# Nanobody design against a cupin domain

The target is an (S)-ureidoglycine aminohydrolase cupin domain-containing protein from Aureimonas.

Target sequence: MTMPIFNISDDIDLTPAMPAQGREGGSYRRQIWQDSTENGTIIAVWKAESGIYNYPGRDLEETFVVVEGEAIYSQADETPVTIGPGTIVSIAKGVPSRLEILSPFRKLATVIPKP

Starting nanobody, numbered sequentially: QVQLVESGGGLVQAGGSLRLSCAVSGRVSPWARFGWFRQAPGKEREFVATIIEILSEILYADSVKGRFTISRDTAKNMVFLQMNSLKIEDTALYYCAVGGRSTGDYRLREEDVDYWGQGTQVTVSS

All structures and outcomes here are model predictions, not measurements.

## Across the binding loops

Problem 1. The starting nanobody is the first parent. Its P30 (CDR1) packs against target N39 and P113, I58 (CDR2) pairs backbones with target Q21, and T103 (CDR3) grazes target Y28 through Q31. Is P30A/I58R/T103D predicted to bind less or more avidly?

Solution. Far more avidly, so it becomes the parent. A30 hydrogen-bonds to target N39 through its backbone, perhaps using the NH that proline lacks. D103 bonds to the target's Q31 backbone and G104 pairs with target R29, although R101 loses target Q34. R58 keeps the backbone pairing. No single replacement can take the credit.

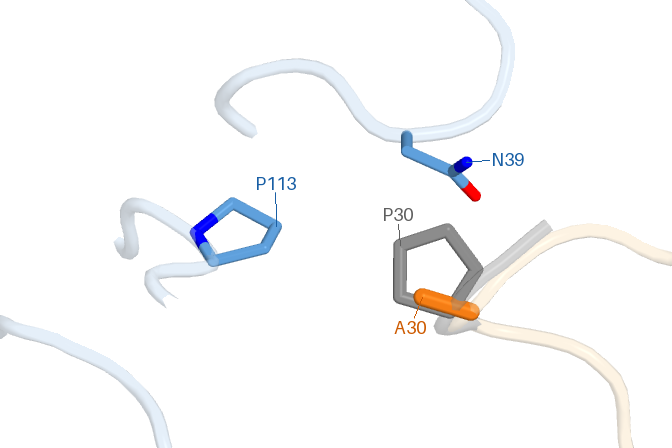
P30A beside target N39 and P113, with the old side chain gray, the new one orange and target residues blue. In every panel, a dashed line is a polar contact in that particular model; the text counts only contacts that most of the models share.

Problem 2. I54 (CDR2) rests on target L60 and P113, and the S102 backbone (CDR3) bonds to target R29. In which direction does I54L/S102T push predicted binding?

Solution. Upward, giving a new parent. L54 also reaches target D59, and framework F47 gains target M18, while T102 merely brushes target Q31. Leucine's shape may suit this patch better.

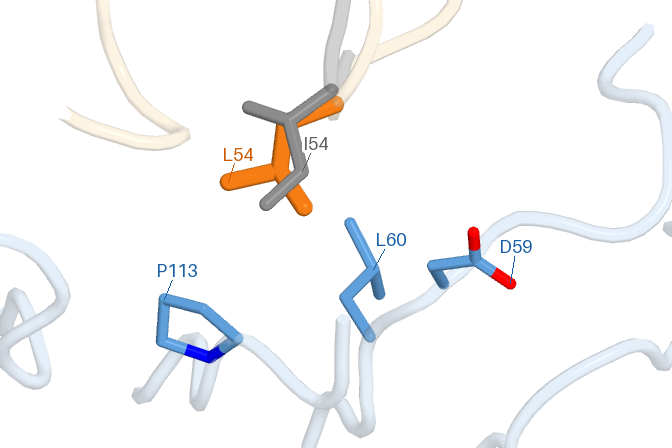
I54L beside target D59, L60 and P113.

Problem 3. In CDR2, L54 contacts target D59, L60 and P113, and L59 covers target M18 and A20. S56 touches target P56 and R58 and bonds through its backbone to target R23. With L54Y/S56Q/L59M, does predicted binding go down?

Solution. Yes, sharply, and no reliable complex emerges. Larger side chains may crowd the interface.

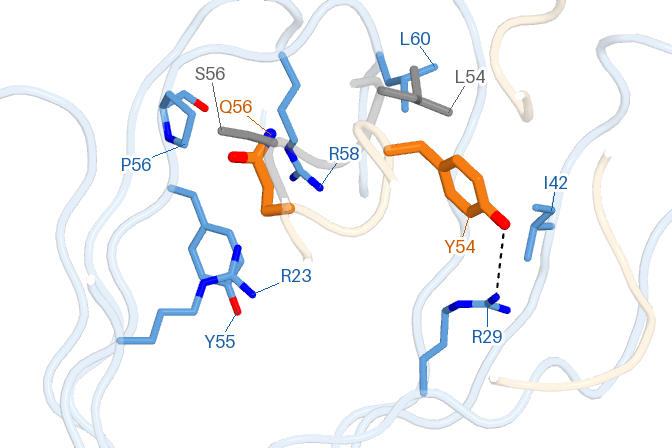
L54Y/S56Q near target R23, P56, R58 and L60.

Problem 4. L54 lies against target D59, L60 and P113, and D103 bonds to the target's Q31 backbone. Is L54I/D103T a stronger or weaker predicted binder than the parent?

Solution. Much weaker. I54 keeps the same partners, but T103 loses the hydrogen bond, and the binder's R27 and D105 release target E38 and A17. This points tentatively to aspartate as a CDR3 anchor.

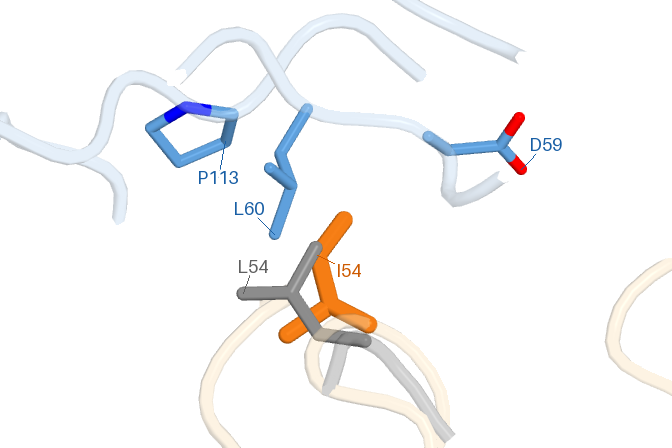
L54I beside target D59, L60 and P113.

Problem 5. S29 (CDR1) bonds to the target's E38 backbone, L59 covers target M18 and A20, and D105 (CDR3) touches target A17. With S29R/L59V/D105V, would the modelled complex be more or less stable?

Solution. Far less stable, with no dependable pose. Arginine might attract target E38, but may not fit where serine does; the other replacements could equally be responsible.

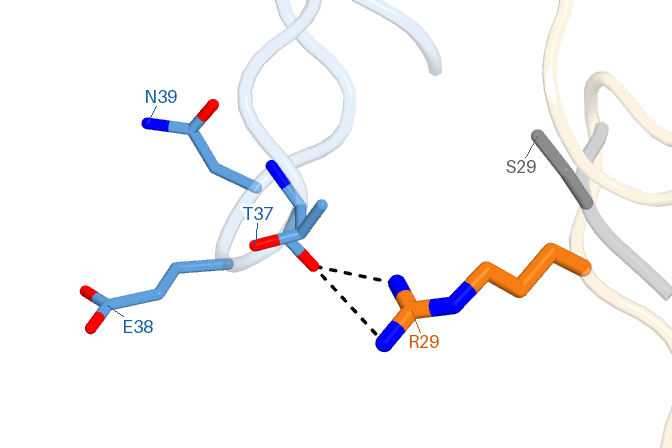
S29R near target T37, E38 and N39.

Problem 6. R58 packs and pairs backbones with target Q21, while R107 (CDR3) leans on target M18. What is the predicted verdict on R58I/R107G?

Solution. Strongly unfavourable. I58 keeps only the backbone pairing, G107 makes no lasting contact, and the binder shifts, despite a new salt bridge from E57 to target R29. The arginines' long side chains may help seat it.

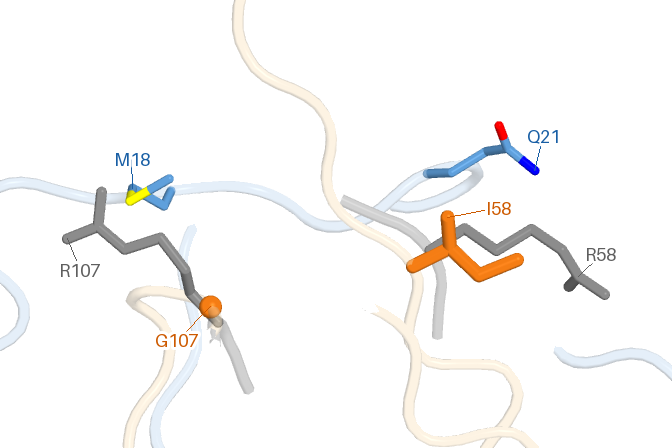
R58I/R107G beside target M18 and Q21.

## CDR2 and its neighbours

Problem 7. L54 meets target D59, L60 and P113, E57 forms a salt bridge with target R23, and L59 covers target M18 and A20. Is L54G/E57R/L59F expected to bind less or more avidly?

Solution. Far less avidly, without a credible pose. Glycine removes a hydrophobic side chain, and R57 probably repels target R23.

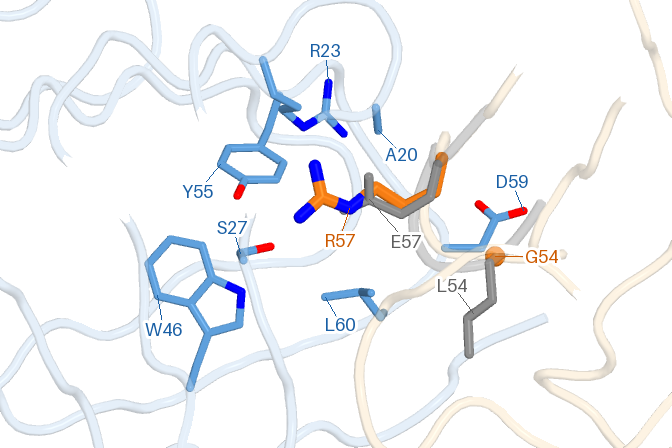
E57R/L54G laid onto the parent's pose, near target R23, D59 and L60.

Problem 8. R27 (CDR1) forms a salt bridge with target E38, S56 contacts target R23, P56 and R58, and D103 bonds to target Q31. Which way does R27L/S56Y/D103I push predicted binding?

Solution. Steeply downward. L27 disengages, Y56 keeps only target P56, and I103 settles against target I32. The added hydrophobic surface apparently cannot replace the lost polar bonds.

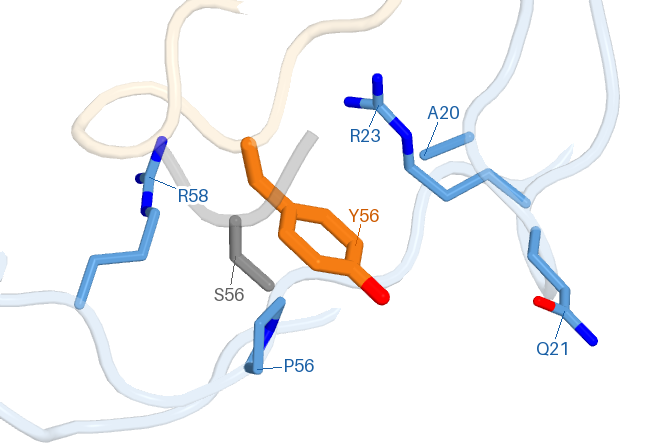
S56Y near target R23, P56 and R58.

Problem 9. S56 bonds to target R23, and D103 to target Q31. If we introduce S56G/D103G, does computed binding go down?

Solution. Yes, greatly, and the pose becomes uncertain. Glycine removes side-chain contacts and may leave both loops too flexible.

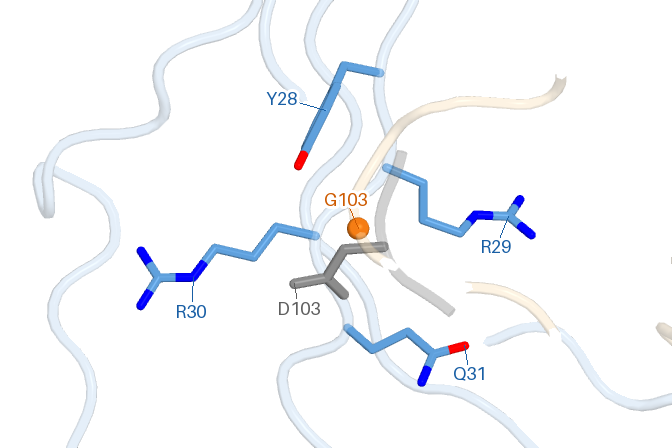
D103G laid onto the parent's pose, near target Y28, R29, R30 and Q31.

Problem 10. W31 (CDR1) bonds to the target's G40 backbone and packs against target I42, V111 and P113. L55 (CDR2) skims target R23, R29, R58 and L60. Is W31V/L55Y a stronger or weaker predicted binder?

Solution. Much weaker, with no convincing placement. Valine lacks tryptophan's broad ring and side-chain hydrogen-bond donor, which plausibly matters, though Y55 may contribute.

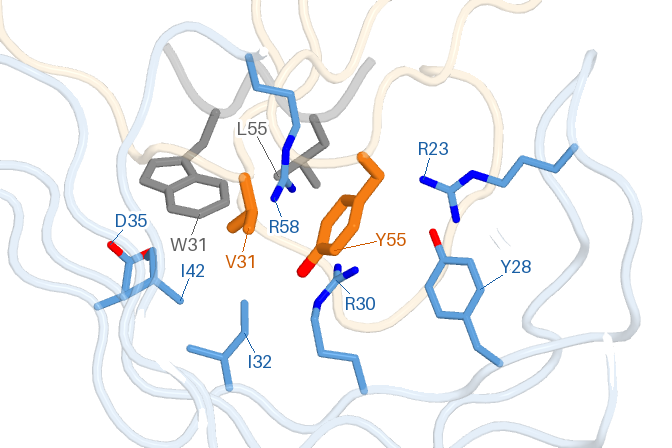
W31V/L55Y near target R23, I42 and R58.

Problem 11. L55 makes only glancing contacts, L59 covers target M18 and A20, and G104 (CDR3) pairs backbones with target R29. Would L55T/L59F/G104S make the modelled complex more or less stable?

Solution. Far less stable, and no pose is trustworthy. The pairing might require glycine's compactness, but the cause is unresolved.

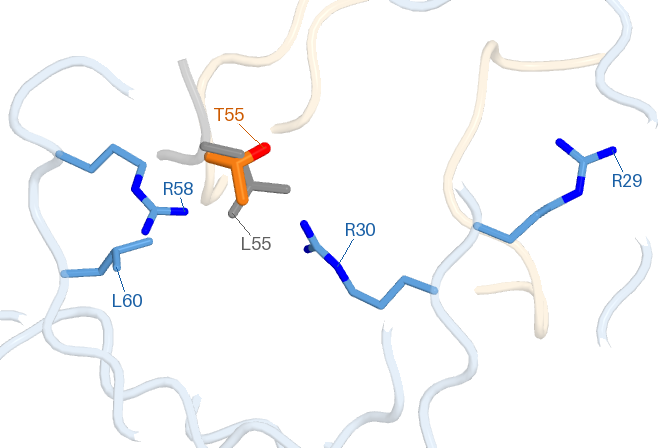
L55T near target R29, R30, R58 and L60.

Problem 12. W31 bonds to target G40 beside the I42/V111/P113 patch, and R58 lies along target Q21. What is the computed verdict on W31F/R58D?

Solution. Very unfavourable. F31 keeps the hydrophobic contacts but cannot donate the hydrogen bond, while D58 retains only backbone pairing. Either loss could matter.

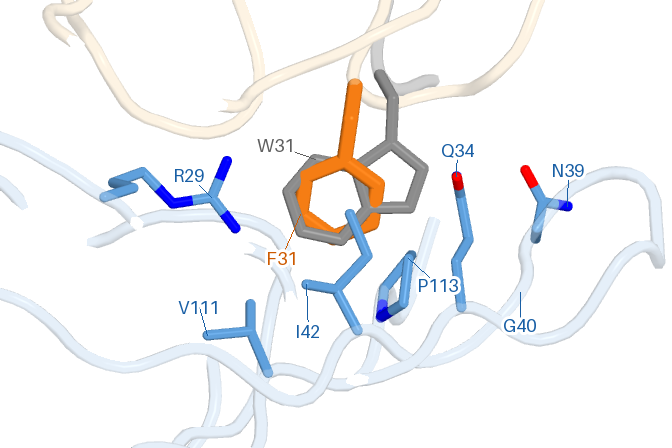
W31F beside target G40, I42, V111 and P113.

Problem 13. S56 contacts target R23, P56 and R58, and D103 bonds to target Q31. Is S56M/D103T predicted to bind less or more avidly?

Solution. Far less avidly. M56 keeps the packing but loses the bond to target R23, and T103 disengages. As in trial 4, D105 leaves target A17, suggesting that D103 positions its neighbours.

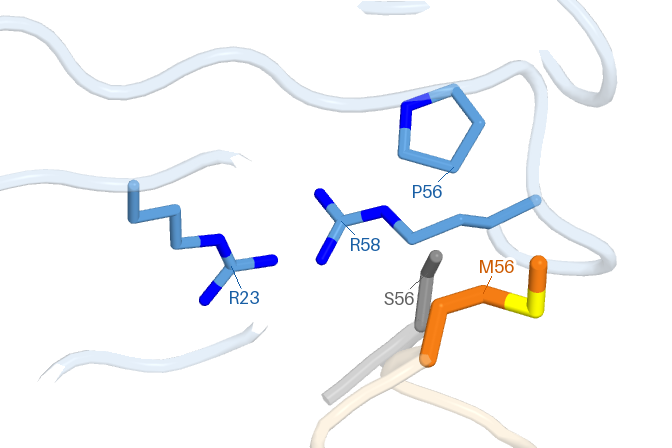
S56M beside target R23, P56 and R58.

## Around the target's M18 to R29 stretch

Problem 14. E57 forms a salt bridge with target R23, while Y106 (CDR3) packs against target R29 and bonds to target W46. In which direction does E57D/Y106V push predicted binding?

Solution. Upward, and this becomes the parent. D57 preserves the bridge, V106 moves onto target A20, and T102 gains target I42. Several contacts disappear, including tyrosine's and that of L59 with target A20. Shorter side chains may allow a closer fit, but the contacts do not clearly explain the gain.

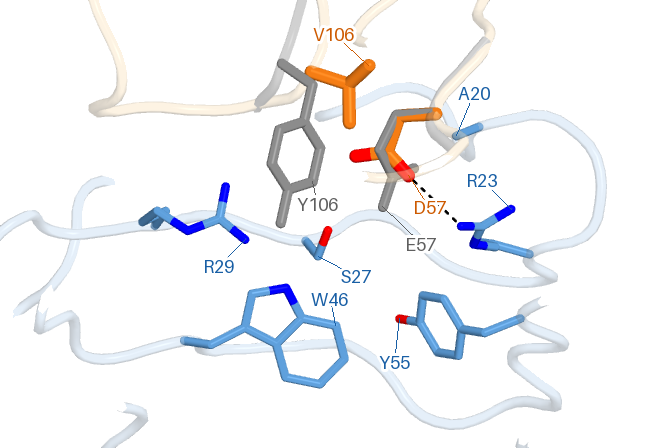
Y106V/E57D near target A20, R23, R29 and W46.

Problem 15. R58 pairs backbones with target Q21, and L59 rests on target M18. With R58N/L59W, does predicted binding go down?

Solution. Yes, it drops. N58 keeps the pairing, W59 bonds to the target's M18 backbone and reaches its A20, and D105 forms a salt bridge with target R29. However, T102 loses target Q31 and I42, and D105 loses target A17, so the gains may come at the cost of CDR3's fit.

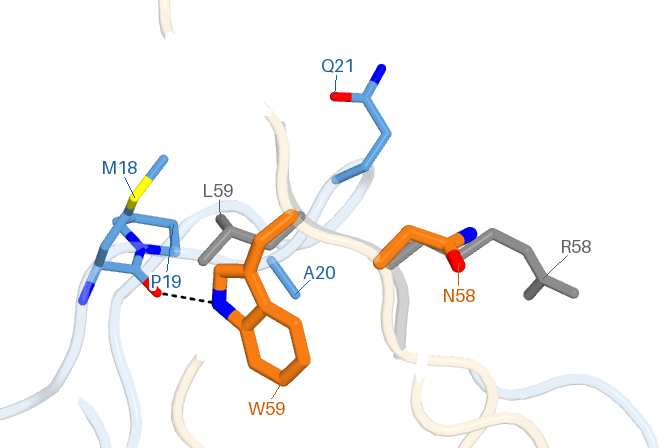
L59W/R58N beside target M18, P19, A20 and Q21.

Problem 16. R27 forms a salt bridge with target E38, and S56 contacts target R23, P56 and R58. Is R27F/S56L a stronger or weaker predicted binder?

Solution. Much weaker. F27 still touches target E38, and L56 still touches target P56 and R58, but the salt bridge and the bond to target R23 vanish. Packing again seems a poor substitute.

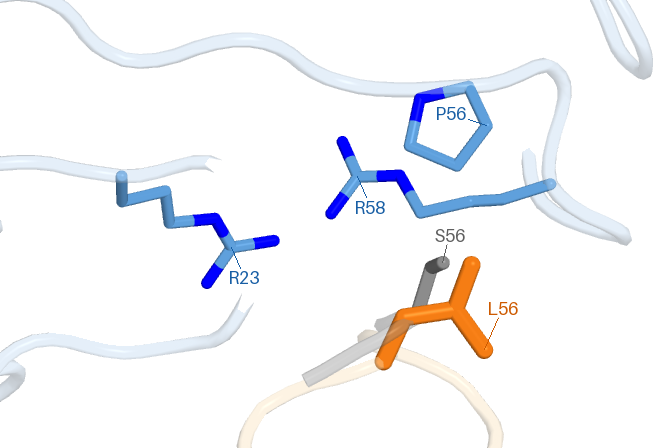
S56L beside target R23, P56 and R58.

Problem 17. R58 pairs with target Q21, T102 bonds to target Q31 and touches its I42, and V106 rests on target A20. Would R58F/T102S/V106E make the modelled complex more or less stable?

Solution. Far less stable. E106 gains a salt bridge with target R29, but the binder shifts, F58 and S102 barely reach their partners, and R27 loses target E38. The new bridge probably cannot offset these losses.

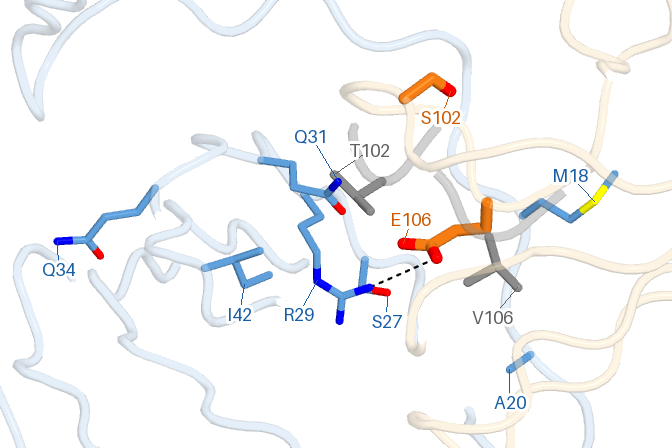
T102S/V106E near target A20, R29, Q31 and I42.

## What this target wants

The best design comes from trial 14 and carries P30A/I54L/E57D/I58R/S102T/T103D/Y106V. It has a confidently modelled interface and far better predicted binding than the start.

Final sequence: QVQLVESGGGLVQAGGSLRLSCAVSGRVSAWARFGWFRQAPGKEREFVATIIELLSDRLYADSVKGRFTISRDTAKNMVFLQMNSLKIEDTALYYCAVGGRTDGDVRLREEDVDYWGQGTQVTVSS

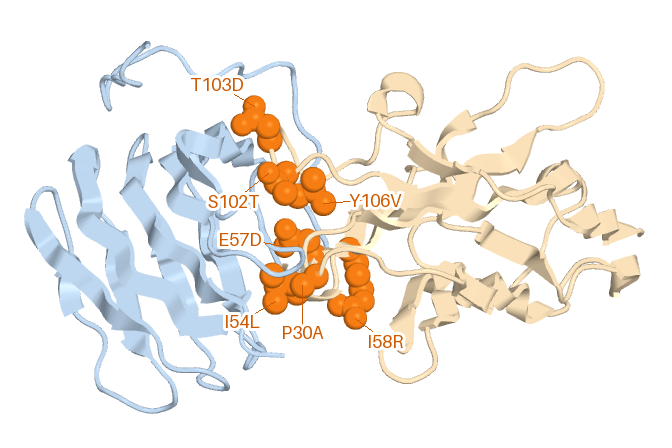
The final complex, with the target pale blue, the binder pale orange and changed side chains as orange spheres.

Because replacements always come in groups, preferences at individual positions remain inferences. In CDR1, the predictions favor positive R27 and small, polar S29 at target E38, and a free backbone NH at A30 for target N39. W31 supplies both a ring for the target's I42/V111/P113 patch and a donor for its G40.

In CDR2, they favor hydrophobic L54 at target L60 and P113, S56 and an acid at 57 facing target R23, R58 along target Q21, and L59 on target M18. In CDR3, they favor T102 and D103 at target Q31, G104 pairing with target R29, and small, nonpolar V106 on target A20.

The predictions argue against trading polar bonds for hydrophobic bulk, reversing the charge at binder position 57, or replacing W31, S56, R58, L59 or D103. They also discourage gaining a salt bridge to target R29 at the expense of established contacts.